# Mutating an antibody Fv against a Nif11 domain-containing protein

The target was a bacterial Nif11 domain-containing protein: MTVASAKAYIQRMREDETFRRTVNDCEDEAANWAFLRHNGYEFSLQEFKAAQAEIYDEYGITPL

The starting binder was an antibody Fv: VH: EVQLVQSGAEVKKPGSSVKVSCKASGGFFFQYYISWVRQAPGQGLEWMGGIDPVSGTTNYAQKFQGRVTITADESTSTAYMELSSLRSEDTAVYYCARKLSEILLPKYSEVSWGQGTLVTVSS VL: NFMLTQPHSVSESPGKTVTISCTRSSGSIGSDYVYWYQQRPGSAPTTVIYRNNNRASGVPDRFSGSIDSSSNSASLTISGLKTEDEADYYCQSYDRSLAVMVFGGGTKLTVL

The two are predicted to dock like this:
Amino acid sequence: MTVASAKAYIQRMREDETFRRTVNDCEDEAANWAFLRHNGYEFSLQEFKAAQAEIYDEYGITPL
Amino acid sequence: EVQLVQSGAEVKKPGSSVKVSCKASGGFFFQYYISWVRQAPGQGLEWMGGIDPVSGTTNYAQKFQGRVTITADESTSTAYMELSSLRSEDTAVYYCARKLSEILLPKYSEVSWGQGTLVTVSS
Amino acid sequence: NFMLTQPHSVSESPGKTVTISCTRSSGSIGSDYVYWYQQRPGSAPTTVIYRNNNRASGVPDRFSGSIDSSSNSASLTISGLKTEDEADYYCQSYDRSLAVMVFGGGTKLTVL
Repeated sequence: MTVASAKAYIQRMREDETFRRTVNDCEDEAANWAFLRHNGYEFSLQEFKAAQAEIYDEYGITPL
Repeated sequence: EVQLVQSGAEVKKPGSSVKVSCKASGGFFFQYYISWVRQAPGQGLEWMGGIDPVSGTTNYAQKFQGRVTITADESTSTAYMELSSLRSEDTAVYYCARKLSEILLPKYSEVSWGQGTLVTVSS
Repeated sequence: NFMLTQPHSVSESPGKTVTISCTRSSGSIGSDYVYWYQQRPGSAPTTVIYRNNNRASGVPDRFSGSIDSSSNSASLTISGLKTEDEADYYCQSYDRSLAVMVFGGGTKLTVL
């Protein structure tokens, strides 16, 4: 579980339409986390928040 | 399929408060920005505000600043909008709407809408 | 913040083409993306066009969006009008400086 893993997940979601569709269409949250772990992604919500904030700071934009 | 399911219709008296819920399914709740939009009878769509569930950052339209509170509960994948000091002019259908954060899908952002919640304010 | 102005109503016959305008009052229409929503009576809005000119999933190719910098406006164009297109249409954009969403006043499309 790391901020680096959260950043890698964000990059994968941007780059891989099939992966993104699998994640967004999944209705079972526990299975969705298991899918992420199987693909080598493991992070807490706090780590995702940190990753998101770093990327937004780099681009100077506010979520909307 | 992504779905947003809102709480049922409510009848309120002037001066009271209402809290409308919006439960999301599909994907991860923390990845979406949630907006609240209302529509008075015979009127257009009016944005009230929104929330980023991960950061907790909220944005409110100036008209509603001080009367509206938007919150999110990650554990239940539910967003809430509470409007206080209700008046008859607040009678409207209240919608939640969500989109993926632009950080996750900068090119292909669609907006999904809940079914709407009728709030009637009458004495 | 800016306003988005739409005509209150438009009408046209089946099979014809209609264009619904959305004019931005201050700042450039090109400063952020424009979205278009359709709302049939008694129903929630649905997305028709996102990011200026992209059709949402399931939307027929007779719907199109465009931007005109010279008139500072966006347009929704519907060709081959069908009676099922009769609805209210809203444009929407963002004011990033104030971190708010802005909706147009809406346009009632009647198909005669």

Binder residues carry the prefix H: (heavy chain) or L: (light chain), and target residues have none. Numbering is sequential along each chain rather than by an antibody scheme. All structures and binding outcomes were predicted by computer, not measured.

The site was largely helical. From CDR-H1, H:F28 lay against target V23, E29, N32, W33 and L36, and H:F30 against W33, L45 and F48. CDR-H2 met target F48, K49, Q52 and P63, while CDR-H3 reached both the I10 to R20 region and the helix bearing Q52, I55 and Y56. Both chains touched L64, the last residue of the target sequence. Each variant was made from the best design so far, called the incumbent, and compared with it.

## 1. H:G27T, H:Y32I and H:L100K

Together, H:G27T, H:Y32I and H:L100K appeared to impair predicted binding severely. The backbone of H:G27 had hydrogen-bonded to those of target N24 and C26, while H:Y32 and H:L100 only grazed N24. The variant could not be placed reliably on the target. A branched threonine may have disfavored a backbone shape open to glycine, but the three effects could not be separated.

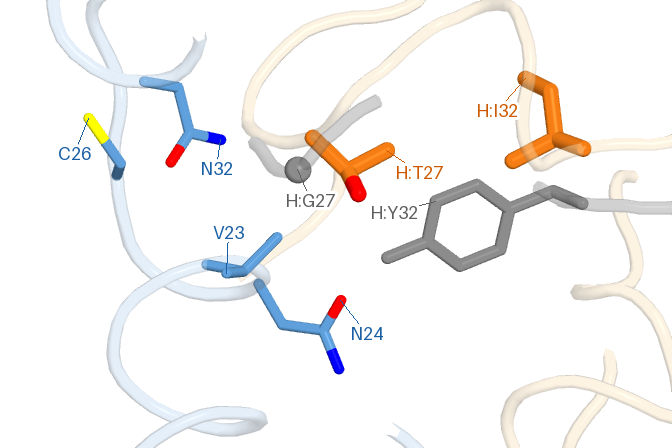
H:G27T and H:Y32I are shown with old side chains in gray, new ones in orange, and target V23, N24, C26 and N32 in blue. Each close-up shows one of several predicted models, with close polar atoms joined by dashes; the text follows the consensus of the predictions, so the two can differ.

## 2. H:L104I

With H:L104I, binding was expected to stay about level with the incumbent, which was retained. Isoleucine kept this CDR-H3 position's contacts with target I10, M13 and F48, and a backbone hydrogen bond to R14 appeared without evident benefit. The nonpolar patch seemed to accept either isomer.

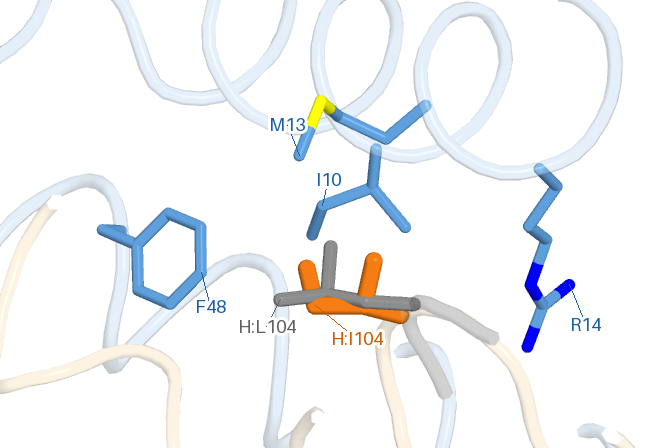
H:L104I is shown with target I10, M13, R14 and F48.

## 3. H:F28M

Predicted binding strength for H:F28M was lower than for the incumbent. Methionine still touched target E29, N32 and W33 but lost V23 and L36, suggesting that a slender chain could not fill the space occupied by the ring. Elsewhere, H:S77 gained a hydrogen bond to target E29, and H:K99 lost its bond to the backbone of target L64.

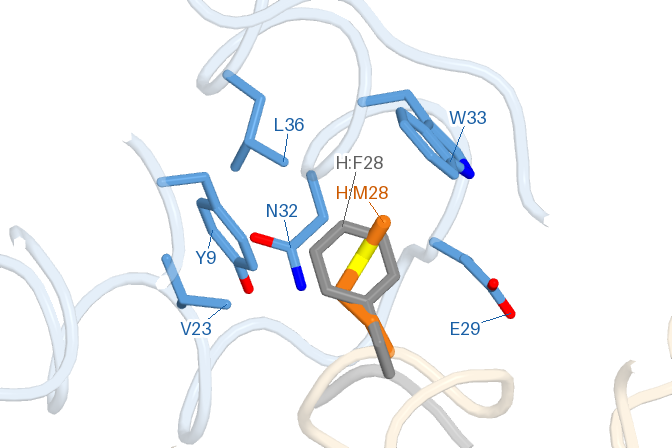
H:F28M is shown with target Y9, V23, E29, N32, W33 and L36.

## 4. H:F30L

H:F30L was predicted to impair binding greatly. The phenylalanine had rested against target W33, L45 and F48, and with leucine no dependable binding geometry emerged. Because leucine is also nonpolar, this cluster probably required the size or flat face of an aromatic ring.

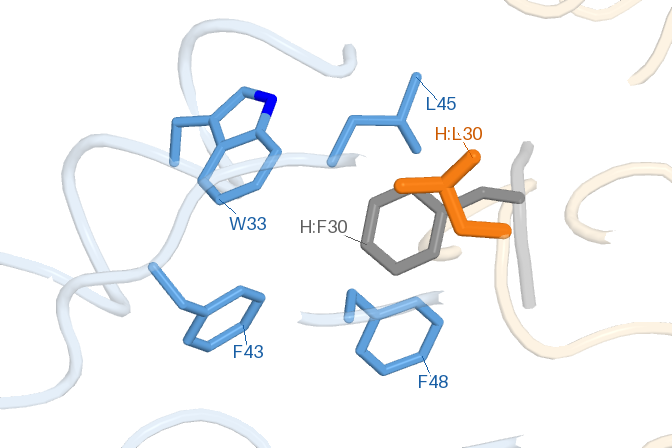
H:F30L is shown with target W33, F43, L45 and F48.

## 5. H:F28Y

Once H:F28Y was introduced, binding was expected to fall far below that of the incumbent. Tyrosine adds only a hydroxyl, yet the modelled complex became too uncertain to interpret. The space bounded by target V23, W33 and L36 may have offered that group neither room nor a hydrogen-bond partner to repay the cost of leaving water.

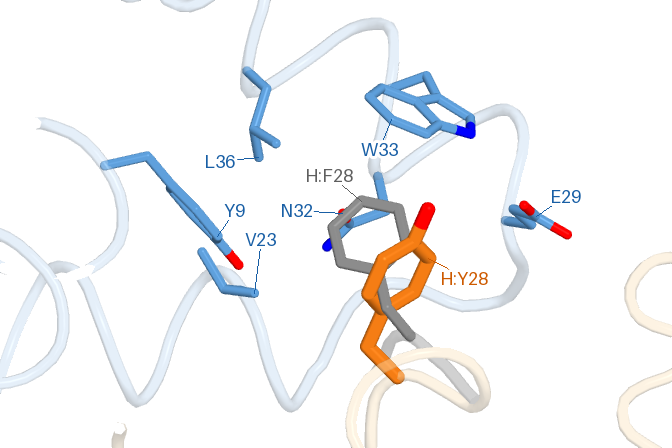
H:F28Y is shown with target Y9, V23, E29, N32, W33 and L36.

## 6. H:Q31N, H:I103V and H:P106K

Computed binding strength for H:Q31N with H:I103V and H:P106K was higher, and this variant became the incumbent. In CDR-H1, the shorter H:N31 kept the hydrogen bond to target Y9 but lost that to N24. In CDR-H3, H:V103 preserved the packing against target Q52, I55 and Y56 and the backbone bond to R14. H:K106 lay against R14, which proline had scarcely reached; as both are positive, the contact presumably involved their hydrocarbon stems.

Elsewhere, H:E1 gained a backbone hydrogen bond to target E27, and H:T57 and H:N59 settled against target P63 and L64, respectively. No single mutation could be credited.

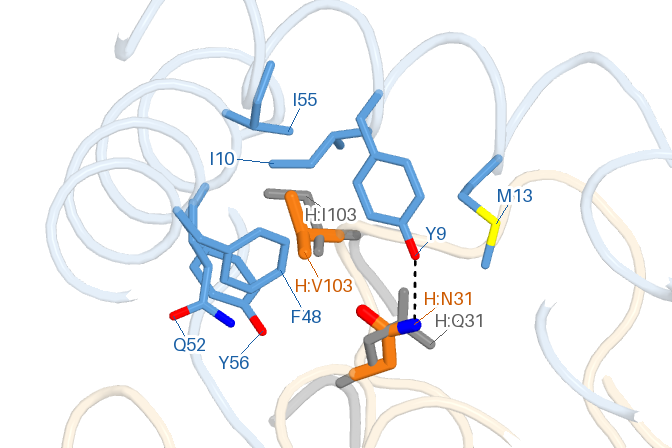
H:I103V and H:Q31N are shown with target Y9, I10, M13, F48, Q52, I55 and Y56.

## 7. H:V54Q and H:N59D

The CDR-H2 pair H:V54Q and H:N59D appeared to weaken modelled binding. H:Q54 still met target F48 and K49, but H:D59 nearly lost contact with target L64, and the bond from H:K99 to that residue disappeared. A negative charge may have been unwelcome near the target's terminal carboxylate, although a polar amide beside F48 could also have contributed.

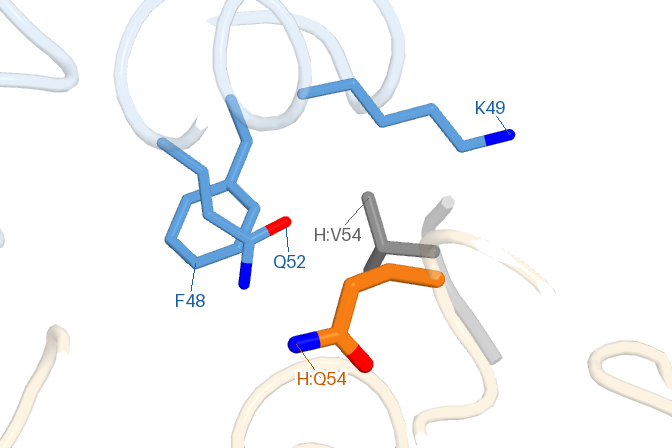
H:V54Q is shown with target F48, K49 and Q52.

## 8. H:F30N and L:V100Y

With H:F30N and L:V100Y, binding was expected to decrease sharply relative to the incumbent, and no trustworthy complex was obtained. H:F30 had nestled among target W33, F43, L45 and F48, whereas L:V100 in CDR-L3 only brushed target L64. Given the result for H:F30L, losing the ring was the likelier cause.

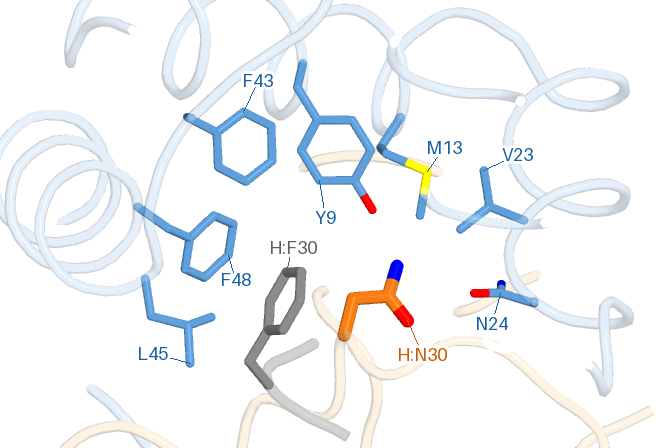
H:F30N, overlaid on the incumbent's pose, is shown with target Y9, M13, V23, N24, F43, L45 and F48.

## 9. H:F28Y, H:L104Q and L:R96L

Predicted binding strength for H:F28Y with H:L104Q and L:R96L was far below the incumbent's, and the binder's position was unresolved. H:L104 had covered nonpolar target I10 and M13, an unpromising setting for glutamine, and L:R96 had leaned on target L64. However, H:F28Y alone had already caused a large predicted loss, so little could be learned about its companions.

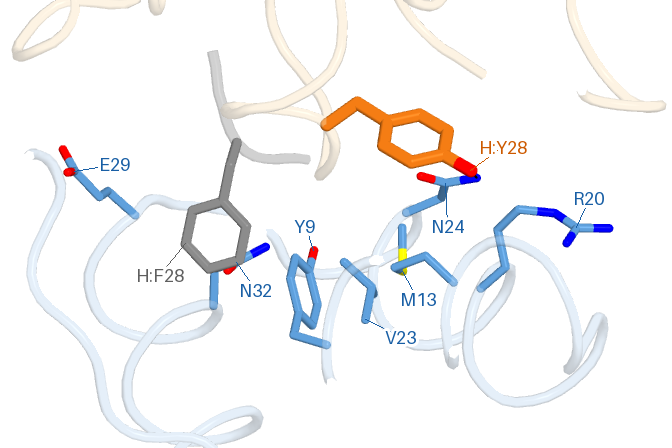
H:F28Y is shown with target Y9, M13, R20, V23, N24, E29 and N32.

## 10. H:N59Y, H:K106S and L:V100R

H:N59Y, H:K106S and L:V100R were together predicted to impair binding. H:Y59 traded packing against target L64 for a glancing contact with P63. The short H:S106 no longer held target R14, and L:R100, like the valine before it, hardly reached L64. H:D52 and H:T57 also lost their packing with target P63, and H:K99 its bond to L64, suggesting a looser hold on the target's tail.

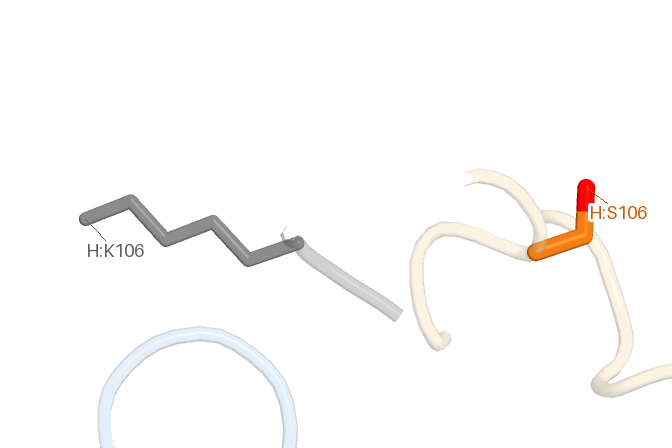
H:K106S is shown with the incumbent overlaid on the variant's pose and no target residue near enough to draw.

## 11. H:N31W and H:N59Y

Once H:N31W and H:N59Y were combined, binding was expected to drop steeply, and no reliable arrangement was found. H:N31 had hydrogen-bonded to target Y9, and H:N59 had touched target L64. Since variant 10 still formed a defined complex with H:Y59, crowding by the bulky tryptophan near Y9 was a plausible, unproven explanation.

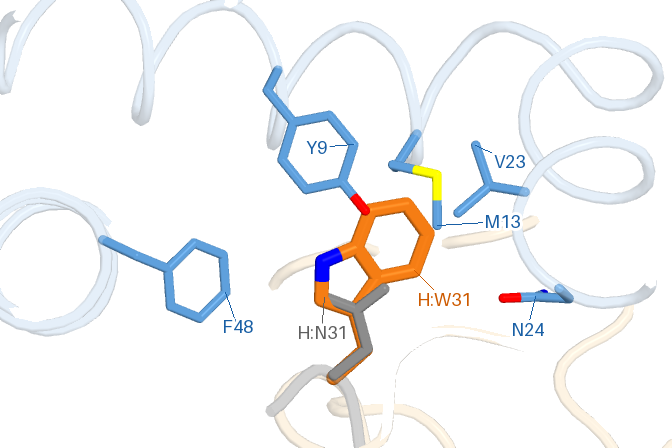
H:N31W, overlaid on the incumbent's pose, is shown with target Y9, M13, V23, N24 and F48.

## 12. H:N59I, H:V103F and H:K106W

Modelled binding strength for H:N59I with H:V103F and H:K106W was much lower than for the incumbent. H:I59 and H:W106 kept their respective partners, target L64 and R14. H:F103 touched target I10, Q52 and Y56 but lost I55 and the backbone bond to R14. Although H:Y108 gained contact with target R20, the tail contacts of H:D52, H:T57 and H:K99 vanished again. The larger rings may have displaced CDR-H3 and disturbed its neighbors.

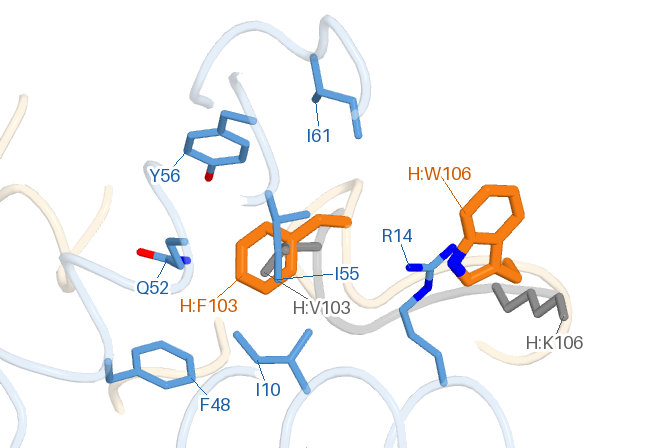
H:V103F and H:K106W are shown with target I10, R14, F48, Q52, I55, Y56 and I61.

## 13. L:M101R

L:M101R appeared to improve predicted binding and was carried forward. In CDR-L3, methionine had simply rested against target L64; arginine kept that contact and added a hydrogen bond to its backbone. A long, positive hydrogen-bond donor plausibly suited the oxygens at the chain's end. H:V54 also gained contact with target Q52.

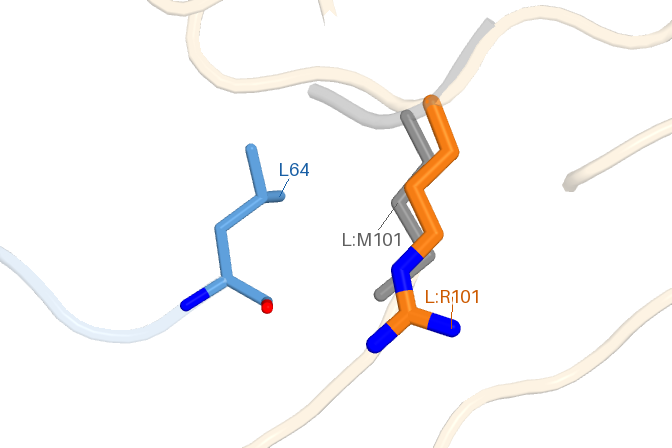
L:M101R is shown with target L64.

## 14. H:V103I and H:L105I

With H:V103I and H:L105I, binding was expected to increase, and this variant became the incumbent. The restored H:I103 retained valine's contacts with target I10, Q52, I55 and Y56 and its backbone bond to R14, while also reaching Y59. H:I105 lay against target R20, whereas the incumbent's leucine had only skimmed R14. H:S101 gained a hydrogen bond to target Y56, and H:E102 a backbone bond to R14. The pair seemed to seat CDR-H3 more snugly, though their separate shares were unknown.

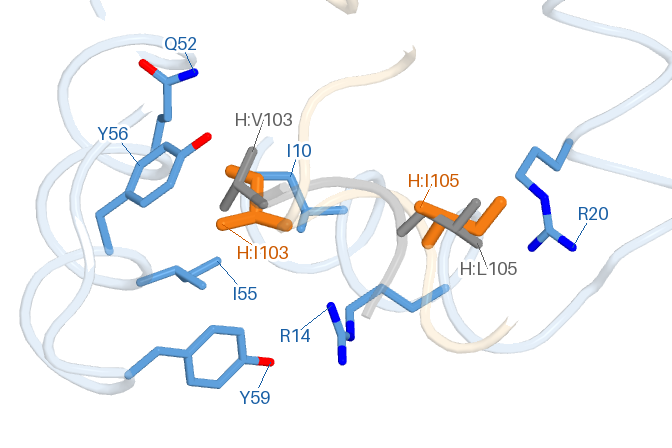
H:V103I and H:L105I are shown with target I10, R14, R20, Q52, I55, Y56 and Y59.

## 15. H:S101I and H:L104V

Computed binding strength for H:S101I with H:L104V was far lower than for the incumbent. H:I101 touched target F48 but, lacking a hydroxyl, gave up the hydrogen bond to Y56. The shorter H:V104 made only faint contact with target I10, M13, R14 and R20, where leucine had packed against I10 and M13. Either loss could have mattered.

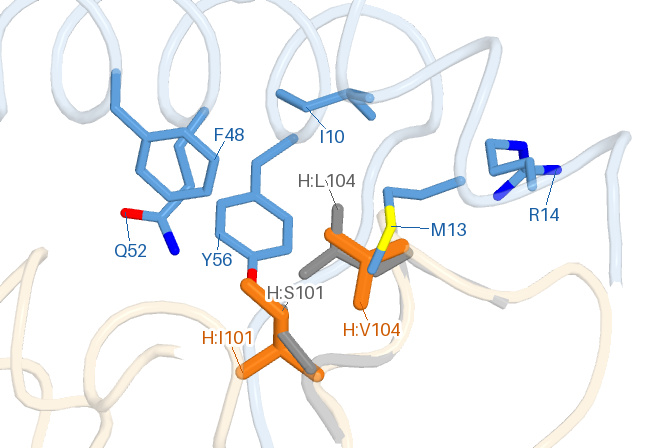
H:L104V and H:S101I are shown with target I10, M13, R14, F48, Q52 and Y56.

## The resulting design and the target's preferences

The best design overall was variant 14: VH: EVQLVQSGAEVKKPGSSVKVSCKASGGFFFNYYISWVRQAPGQGLEWMGGIDPVSGTTNYAQKFQGRVTITADESTSTAYMELSSLRSEDTAVYYCARKLSEILIKKYSEVSWGQGTLVTVSS VL: NFMLTQPHSVSESPGKTVTISCTRSSGSIGSDYVYWYQQRPGSAPTTVIYRNNNRASGVPDRFSGSIDSSSNSASLTISGLKTEDEADYYCQSYDRSLAVRVFGGGTKLTVL

It carried H:Q31N, H:L105I, H:P106K and L:M101R, with H:I103 back in place. Its interface was modelled with confidence, and its predicted binding was far better than that of the starting Fv.

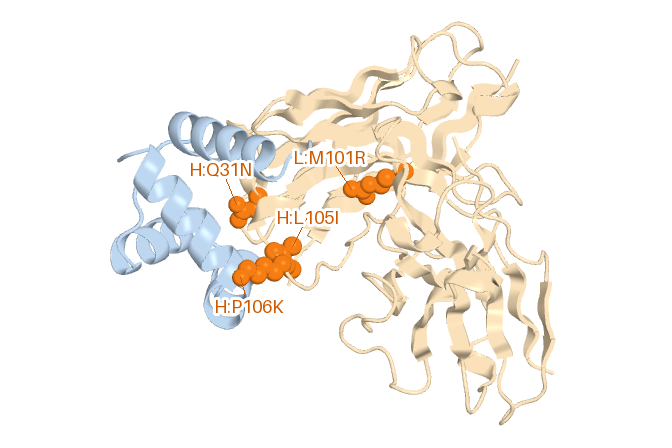
The whole final complex is shown with the target in pale blue, the binder in pale orange and side chains that differ from the start as orange spheres.

The predictions most clearly favored keeping H:F28 and H:F30 in the nonpolar patches around target W33. In CDR-H3 they favored medium-sized aliphatic side chains: H:I103 against target I55, Y56 and Y59, leucine or isoleucine at H:104 against I10 and M13, and H:I105 against R20. At target L64 they favored the long hydrogen-bond donor L:R101, although any attraction to a free terminus would not carry over if the natural chain continues. Support for H:G27, H:N31, H:N59, H:S101 and H:K106, as for H:I103 and H:I105, came only from combined mutations and was less certain.

The predictions argued against methionine or tyrosine at H:28 and leucine at H:30. More tentatively, they disfavored large rings at H:31 or H:103, a shorter side chain at H:104, and changes that loosened the hold on target P63 and L64.